Computed Effects of Single Mutations in a Nanobody Against an Anti-Sigma Factor Antagonist

The target is an anti-sigma factor antagonist from an Ignavibacteriales bacterium; the chain used here may be one domain of it. Proteins of this family help control bacterial transcription by binding anti-sigma factors. The binder is a nanobody of 119 residues. Everything reported here is computed: a structure prediction model supplies both the complexes and the judgement of each mutation, and nothing has been measured at the bench.

Target sequence: MHSDLLFDLEEFMTDVVDGIPTLTINIKYPSFKDINEFKNSLNNILCDYNKIIIDFSNCDFIDSVILGAVVIAHKQLQKQGGGILTITSPGKMRFLFGQTGIDRVIMNYDTKAEALESIRV

Starting nanobody sequence: EVQLLESGGGLVQPGGSLRLSCAASGRISNNYLLAWFRQAPGKERELVSEIVGDIPLYYADSVKGRFTISRDNSKNTLYLQMNSLKPEDTAVYYCNAFRVVGGRPSDYWGQGTLVTVSS

Predicted starting complex, target first:
Amino acid sequence: MHSDLLFDLEEFMTDVVDGIPTLTINIKYPSFKDINEFKNSLNNILCDYNKIIIDFSNCDFIDSVILGAVVIAHKQLQKQGGGILTITSPGKMRFLFGQTGIDRVIMNYDTKAEALESIRV
Amino acid sequence: EVQLLESGGGLVQPGGSLRLSCAASGRISNNYLLAWFRQAPGKERELVSEIVGDIPLYYADSVKGRFTISRDNSKNTLYLQMNSLKPEDTAVYYCNAFRVVGGRPSDYWGQGTLVTVSS
Repeated sequence: MHSDLLFDLEEFMTDVVDGIPTLTINIKYPSFKDINEFKNSLNNILCDYNKIIIDFSNCDFIDSVILGAVVIAHKQLQKQGGGILTITSPGKMRFLFGQTGIDRVIMNYDTKAEALESIRV
Repeated sequence: EVQLLESGGGLVQPGGSLRLSCAASGRISNNYLLAWFRQAPGKERELVSEIVGDIPLYYADSVKGRFTISRDNSKNTLYLQMNSLKPEDTAVYYCNAFRVVGGRPSDYWGQGTLVTVSS
């Protein structure tokens, strides 16, 4: 049986741990239809932060429109001494990041704890 | 630079088939995320299917089992085989190619090809 939590999750959730915001994407297939809300959520966080974790671990894949927005935002944050870190599950998302070259530009981690630890160092 | 040109659209009866092609002018390697999007009149553009390398990653629920995405690297071409077409499949279909080079997104779109499914 499905958990009621799966039907109650907000599509874009934000929390802050150790002063580092995480944007969690609770959409299985984020795509062109989600770009405006994704950008709005991201920009709201970036008003106050120059480092952010984007957690894609609940996503099976994403399209080029979302990926492009992430890369552009990362480049802007790097000009401010910050950047984006990502979390993905093994499988299609990890394969996608590797094949498109994103993982050579934006660091990718298995867990939030690993991403946070990379910032402390 | 990559330029994309879609072809194969047209008028077809419900239940019919079409094969869309997207020819690329520049080299498309296995490191591109390739996709078909569509936009019906009065609706937002939506993702239909996408492929990386030779591995399809996604089909919209409305087209699963009827549409097949594929590519031919030797012809530098992306395909969409559309079977059992329905009036709801009527849309302009767009080809898309994406990758990251030098920390910058390279995101290319075709001009689109119209598919009309009507009796």

Residues are numbered sequentially along each chain, so the nanobody numbers do not follow an antibody scheme.

The target site combines helices and loops. The helices contribute F32, K33, S64, V65, L67, G68, V71, I72, K75, K92, F95, L96, Q99, T100, I102 and V105, and the loops contribute Y29, S31, F61, I62 and D63. The surface is therefore largely nonpolar, with lysines and a few small polar residues among the greasy ones.

In the starting model, all three CDRs of the nanobody and part of its framework meet this surface. L33 in CDR1 contacts target S64 and L96. In CDR2, V52 and I55 lie against F95, L57 covers K92 and L96 while its backbone hydrogen-bonds to K92, and Y58 meets Y29 and F61. In CDR3, N96 hydrogen-bonds to S64, F98 rests on S64, L67 and G68, and P105 sits against V71 and I72. Framework residues F37, R45 and L47 cover F32 and the nearby loops. Each trial below changes one nanobody residue in the working design, which is the best version so far.

Trial 1. Status of N31L: predicted affinity is retained from the working design, which stays unchanged. N31 lies in CDR1, at the margin of the interface, where it only grazes target Q99 and T100. L31 makes the same marginal contacts. The swap from a polar amide to a nonpolar side chain probably matters little because this position carries so little of the interface.

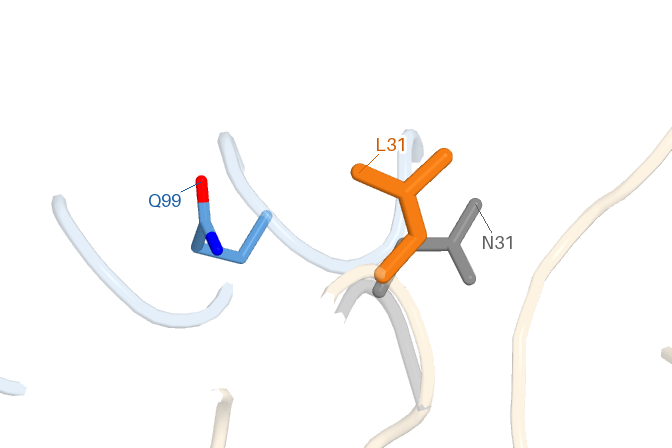
Close-up of N31L near target Q99, with the old side chain in gray, the new one in orange and the target in blue. Throughout, dashed lines are the polar contacts of just the one model drawn; the text counts only contacts that most of the models share.

Trial 2. Here is the call for R99E: predicted binding is far down, and the mutation is not kept. R99 is a CDR3 residue whose modelled contact is a light touch on target T100. With E99 the model gives no reliable placement, so no new contacts can be read. The mutation reverses the side chain's charge, which may disturb CDR3 or its surroundings, but the light contact with T100 does not explain so large a loss.

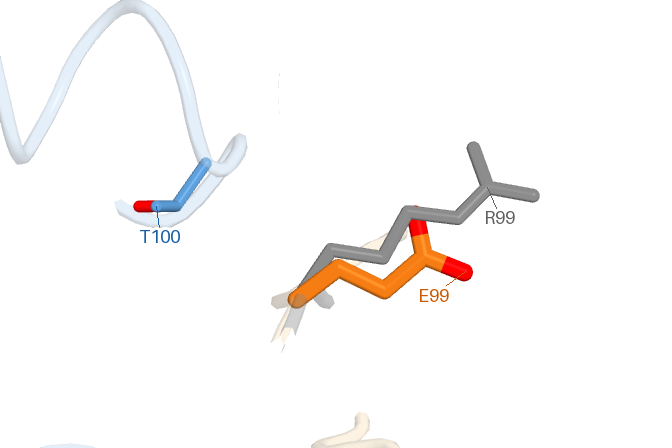
Close-up of R99E, the variant laid onto the earlier design's pose, with target T100 drawn.

Trial 3. With the working design as the baseline, N96E is predicted to lower affinity for the target by a large margin, so N96 remains. This CDR3 asparagine hydrogen-bonds to target S64 in the working design. The pose with E96 is too uncertain to show what replaces that bond. A likely reason for the loss is that glutamate is both longer and negatively charged, and so a poor substitute for a compact, neutral amide beside S64.

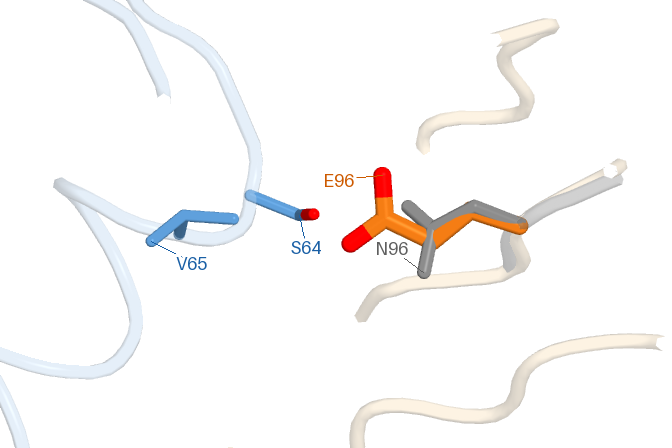
Close-up of N96E, the variant laid onto the earlier design's pose, with target S64 and V65 drawn.

Trial 4. When I55N is introduced, the complex with the target is predicted to be much weaker, and the working design stands. I55 is in CDR2, where its nonpolar side chain lies against target F95. The model does not settle on a dependable pose for N55. The inference is simple: asparagine puts a polar amide where the aromatic ring of F95 had a greasy partner.

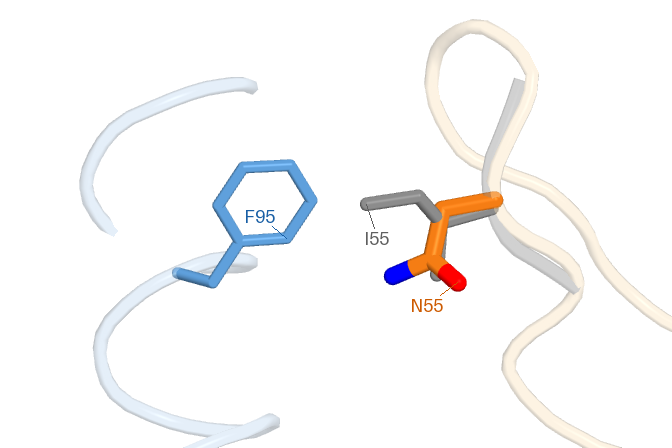
Close-up of I55N, the variant laid onto the earlier design's pose, with target F95 drawn.

Trial 5. Status of R99F: affinity is predicted to be diminished versus the working design, though less severely than with R99E. The mutation is dropped. R99 again starts from its slight contact with target T100, and F99 has no well-defined pose. Both replacements at this position remove a positive charge, so that charge may be useful, but the modelled contacts show no partner for it on the target.

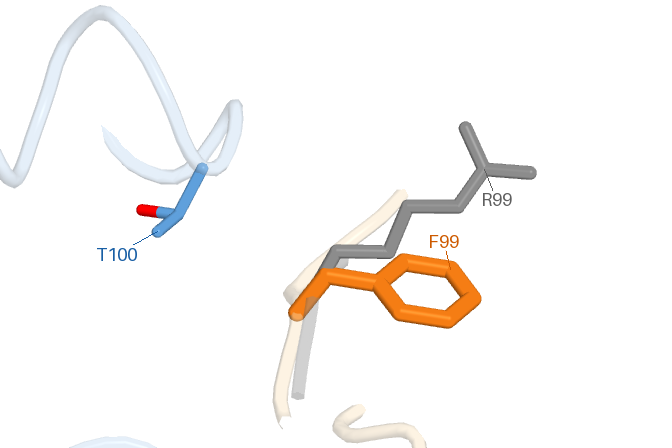
Close-up of R99F, the variant laid onto the earlier design's pose, with target T100 drawn.

Trial 6. Here is the call for D107E: predicted binding is far down, and D107 stays. This residue lies late in CDR3 and makes only a faint contact with target S64. No trustworthy interface is modelled for E107. Glutamate keeps the negative charge and carries it on a longer side chain, which may fit poorly here, but the original contact is too small to account for the size of the drop.

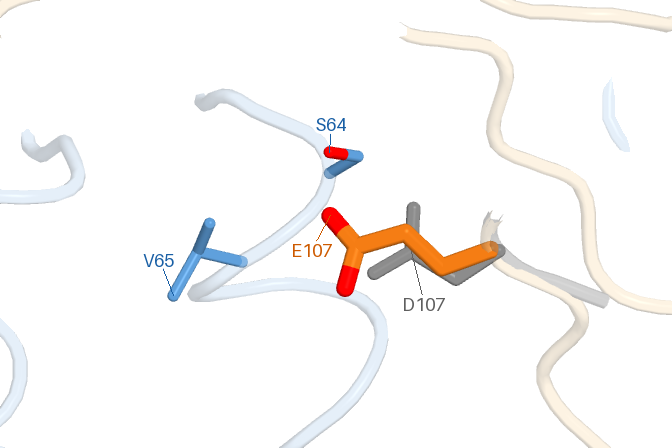
Close-up of D107E, the variant laid onto the earlier design's pose, with target S64 and V65 drawn.

Trial 7. With the working design as the baseline, G103A is predicted to keep affinity for the target about level, and it is not carried forward. G103 in CDR3 lies close to target V71, K75 and V105 without substantial contact. In the variant, the backbone of A103 hydrogen-bonds to K75, while nearby P105 gives up its contact with I72. The gain and the loss may roughly cancel.

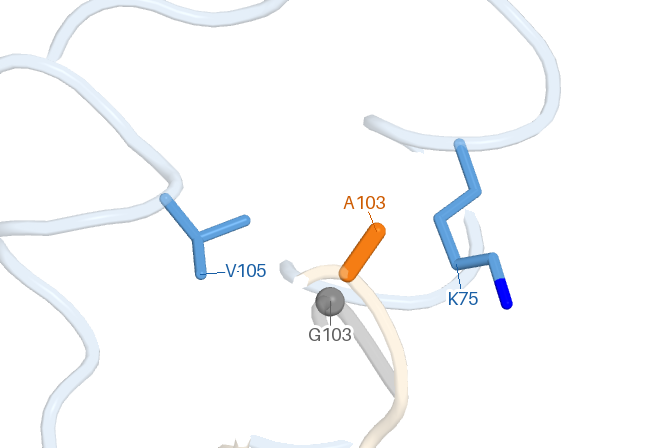
Close-up of G103A, with target K75 and V105 drawn.

Trial 8. When F98H is introduced, the complex with the target is predicted to be far weaker, and F98 is retained. F98 is a central CDR3 contact, resting on target S64, L67 and G68. H98 cannot be placed with confidence. Histidine is still aromatic but is smaller and more polar than phenylalanine, so it probably gives this largely nonpolar contact less to hold on to.

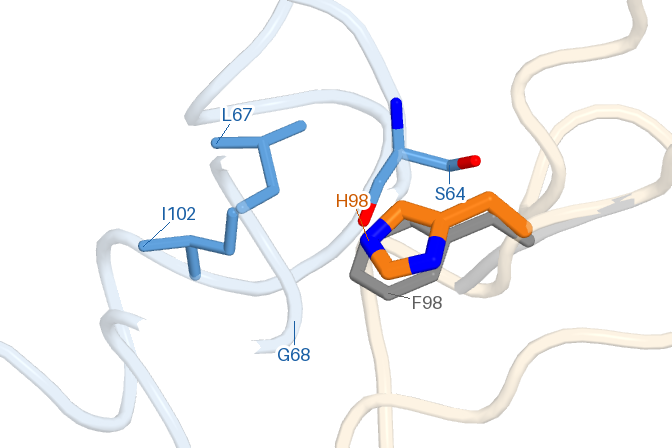
Close-up of F98H, the variant laid onto the earlier design's pose, with target S64, L67, G68 and I102 drawn.

Trial 9. Status of P105T: affinity is predicted to be greatly diminished versus the working design, which therefore keeps its proline. P105, in CDR3, contacts target V71 and I72, two nonpolar helix residues. The position of T105 is not reliably modelled. Threonine brings a hydroxyl group and lacks proline's rigid ring, and either difference could cost binding beside these aliphatic side chains.

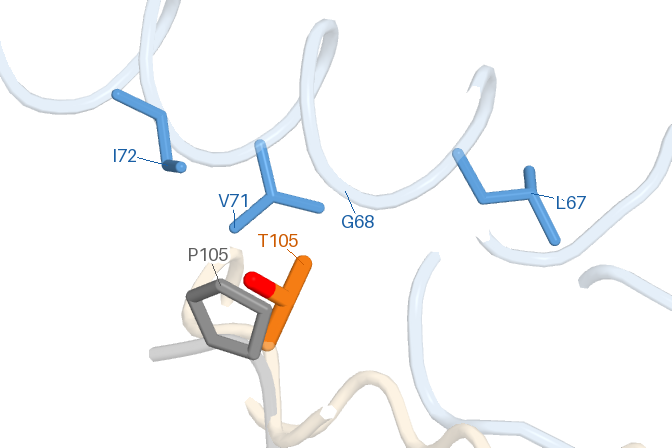
Close-up of P105T, the variant laid onto the earlier design's pose, with target L67, G68, V71 and I72 drawn.

Trial 10. Here is the call for V52I: predicted binding is flat, and the working design is unchanged. V52 in CDR2 contacts target F95 and Q99. I52 holds both and also reaches L96. The one additional carbon suits this nonpolar surroundings, but the extra contact apparently adds too little to shift the prediction.

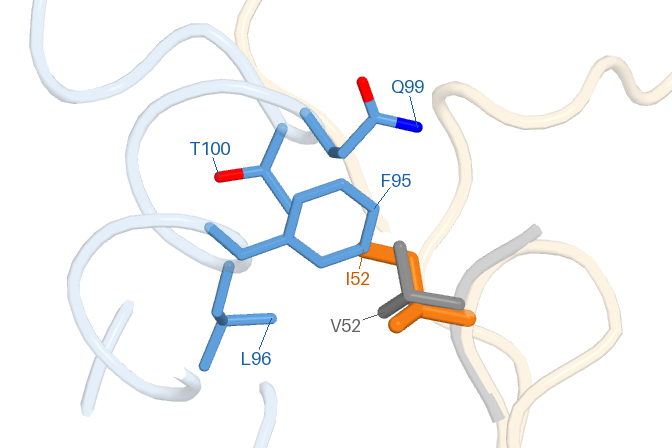
Close-up of V52I, with target F95, L96, Q99 and T100 drawn.

Trial 11. With the working design as the baseline, Y58H is predicted to raise affinity for the target, and it is carried forward. Y58 in CDR2 contacts target Y29 and F61, and H58 meets the same two residues. Elsewhere, L57 gains contact with F95 but no longer rests on K92, and V100 loses its backbone-to-backbone hydrogen bond with T100. Histidine remains aromatic in a smaller form, which may suit this spot, but the contacts do not clearly explain the gain.

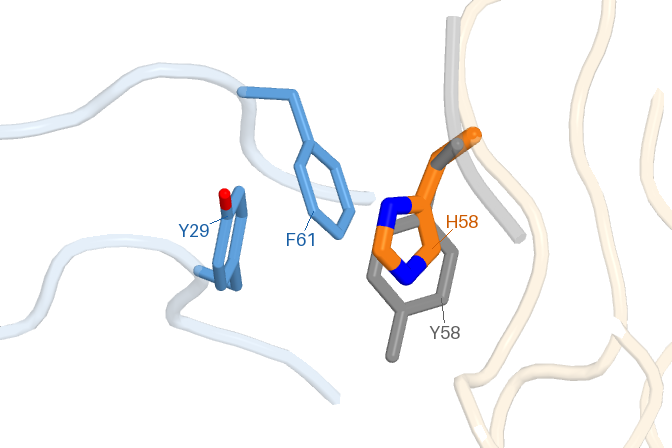
Close-up of Y58H, with target Y29 and F61 drawn.

Trial 12. When L57W is introduced into the design now carrying H58, the complex with the target is predicted to be weaker, so L57 stays. The CDR2 leucine contacts target F95 and L96, and its backbone hydrogen-bonds to K92. W57 covers F61, K92 and F95 instead, losing both L96 and the backbone bond. New contacts appear at N30, E50 and F98, yet they do not rescue the prediction. The indole is probably too bulky to keep leucine's arrangement.

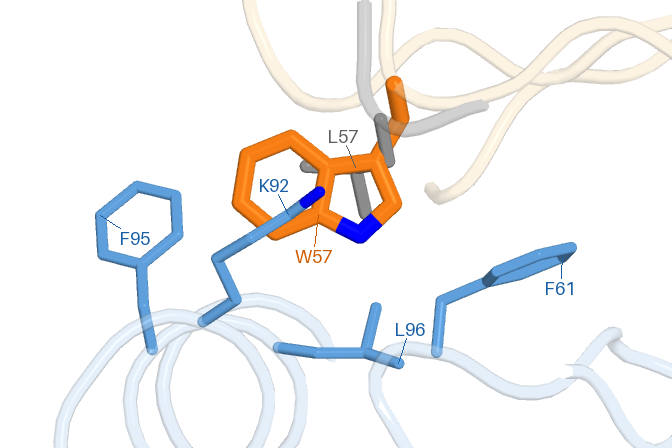
Close-up of L57W, with target F61, K92, F95 and L96 drawn.

Trial 13. Status of L57D: affinity is predicted to be greatly diminished versus the working design, and the mutation is rejected. The starting contacts of L57 are those of the previous trial: F95 and L96 through the side chain, K92 through the backbone. No firm pose emerges for D57. An acidic group might seem attractive near K92, but it is a poor replacement for a nonpolar side chain against F95 and L96, which probably outweighs any charge attraction.

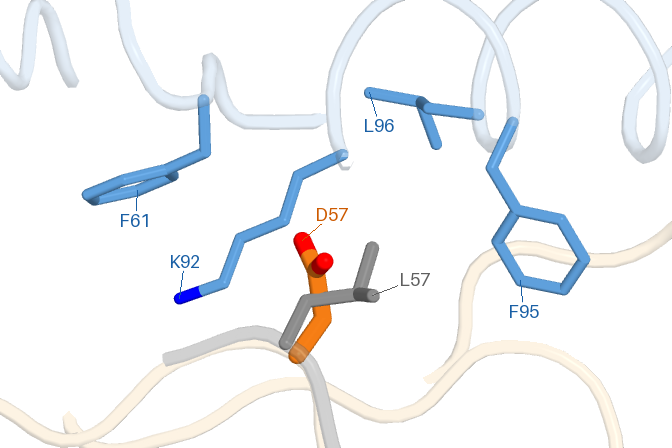
Close-up of L57D, the variant laid onto the earlier design's pose, with target F61, K92, F95 and L96 drawn.

Trial 14. Here is the call for R104S: predicted binding is up, and S104 joins H58 in the working design. R104 is a CDR3 residue lying against target K75, which places two positive charges close together. S104 hydrogen-bonds to K75 instead, while L57 loses its contact with F95. Relief of the like-charge repulsion, along with the new hydrogen bond, is a reasonable explanation.

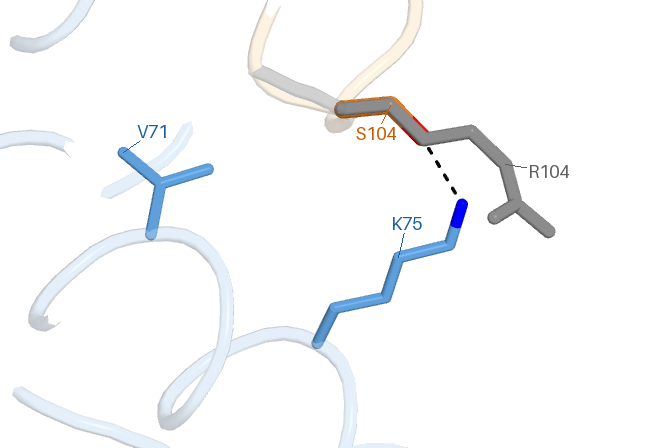
Close-up of R104S, with target V71 and K75 drawn.

Trial 15. With the working design as the baseline, P105S is predicted to lower affinity for the target by a large margin, and P105 is kept. The proline contacts target V71 and I72. In the variant's model, S105 has left both and merely brushes F61, while F37 loses F32 and V100 loses V71. Serine, like threonine before it, is a polar replacement without proline's ring, and it seems unable to hold this nonpolar contact.

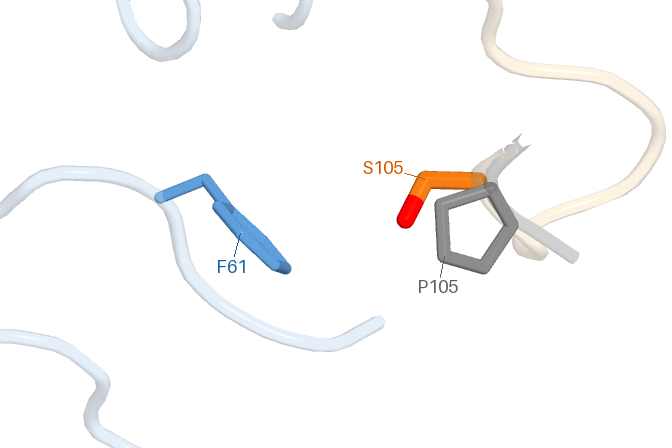
Close-up of P105S, the old binder laid onto the new pose, with target F61 drawn.

Trial 16. When N31S is introduced, the complex with the target is predicted to be no different, and the working design is left as it is. N31 in CDR1 again makes only marginal contact with target Q99 and T100, and S31 does the same. With leucine and serine both giving level predictions, the position appears tolerant of changes in size and polarity.

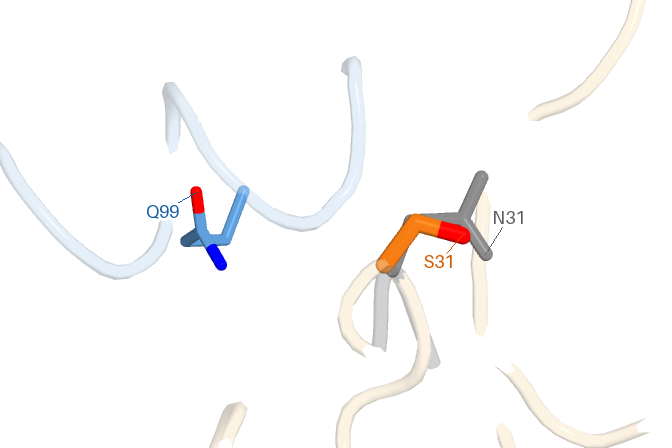
Close-up of N31S, with target Q99 drawn.

Trial 17. Status of F98L: affinity is predicted to be retained from the working design, and F98 remains in place. L98 still covers target S64, L67 and G68. Around it, N31 gains T100, and E50 gains contact with D63 and a side-chain hydrogen bond to the backbone of S64; S104 loses its hydrogen bond to K75, and P105 loses I72. A nonpolar side chain seems sufficient at this position even without an aromatic ring.

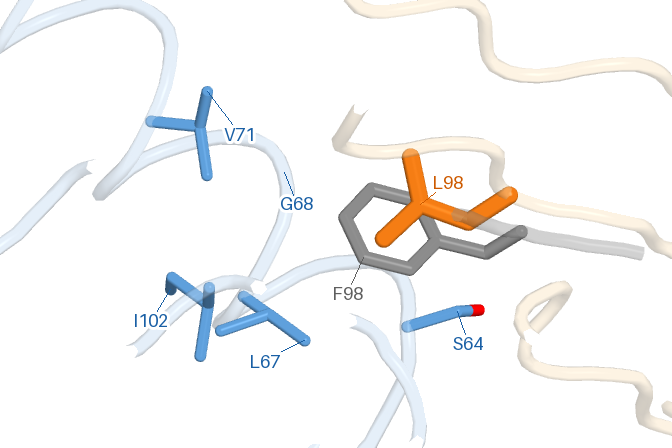
Close-up of F98L, with target S64, L67, G68, V71 and I102 drawn.

Trial 18. Here is the call for F98Y: predicted binding is far down, and the mutation is discarded. F98 begins from the same contacts with target S64, L67 and G68, but Y98 has no credible pose. Tyrosine is phenylalanine plus a hydroxyl group, so the added polarity or size is the probable problem.

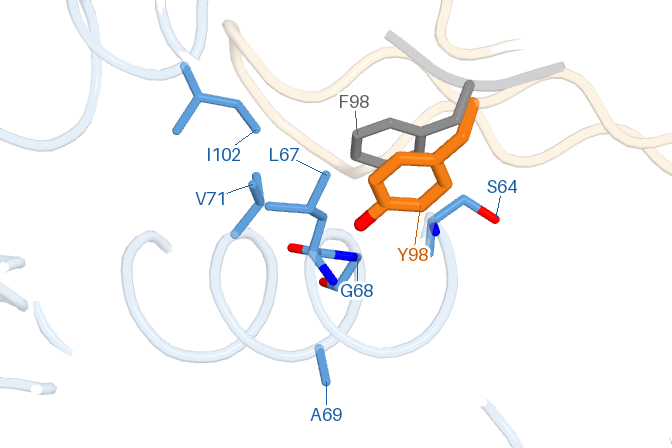
Close-up of F98Y, the variant laid onto the earlier design's pose, with target S64, L67, G68, A69, V71 and I102 drawn.

Trial 19. With the working design as the baseline, D107L is predicted to raise affinity for the target, and L107 is adopted. D107 in CDR3 barely reached target S64, whereas L107 makes a fuller contact with it, and F98 gains I102. Replacing a charged side chain with a nonpolar one probably suits this edge of the interface better than the longer acid of D107E did.

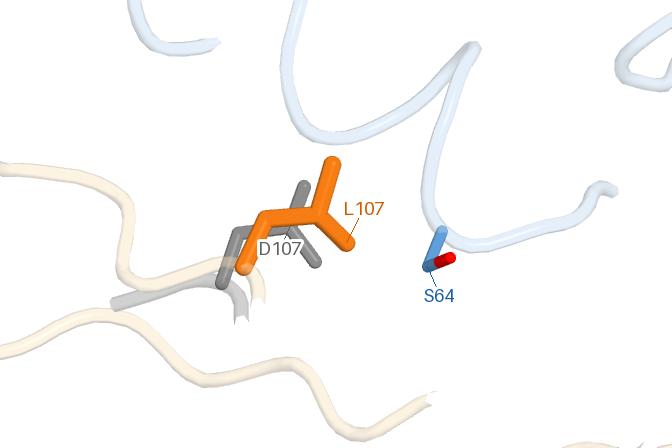
Close-up of D107L, with target S64 drawn.

The best design overall is thus the starting nanobody with Y58H, R104S and D107L, and its predicted affinity is far better than that of the start.

Final nanobody sequence: EVQLLESGGGLVQPGGSLRLSCAASGRISNNYLLAWFRQAPGKERELVSEIVGDIPLHYADSVKGRFTISRDNSKNTLYLQMNSLKPEDTAVYYCNAFRVVGGSPSLYWGQGTLVTVSS

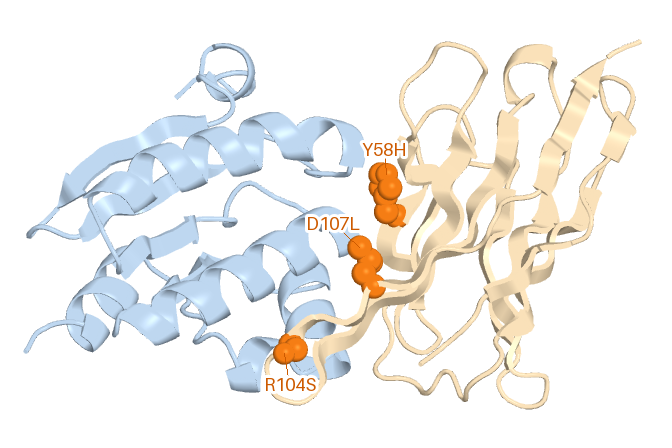
The whole final complex, with the target in pale blue, the binder in pale orange and the side chains that differ from the start shown as orange spheres.

The predictions favor a binder that presents a mostly nonpolar face to this target, with a few well-placed polar contacts. In CDR3, position 98 needs a nonpolar side chain against S64, L67 and G68: phenylalanine and leucine are level, while histidine and tyrosine are strongly disfavored. P105 is best left alone beside V71 and I72, since both small hydroxyl residues fail there. N96 suits S64, and glutamate does not replace it. Position 107 favors leucine over either acid, and position 104 favors serine over an arginine that crowds K75.

In CDR2, I55 and L57 should stay nonpolar against F95 and L96, with L57 kept moderate in size, since tryptophan is also disfavored. V52 accepts isoleucine without benefit. Histidine is preferred to tyrosine at position 58, for reasons the contacts leave unclear. Position 31 in CDR1 is tolerant and offers little leverage, as does G103, where only alanine is tried. R99 is better kept, although its role remains unexplained. Above all, the predictions advise against placing polar or acidic groups on the greasy helix contacts, and against setting a positive charge beside K75.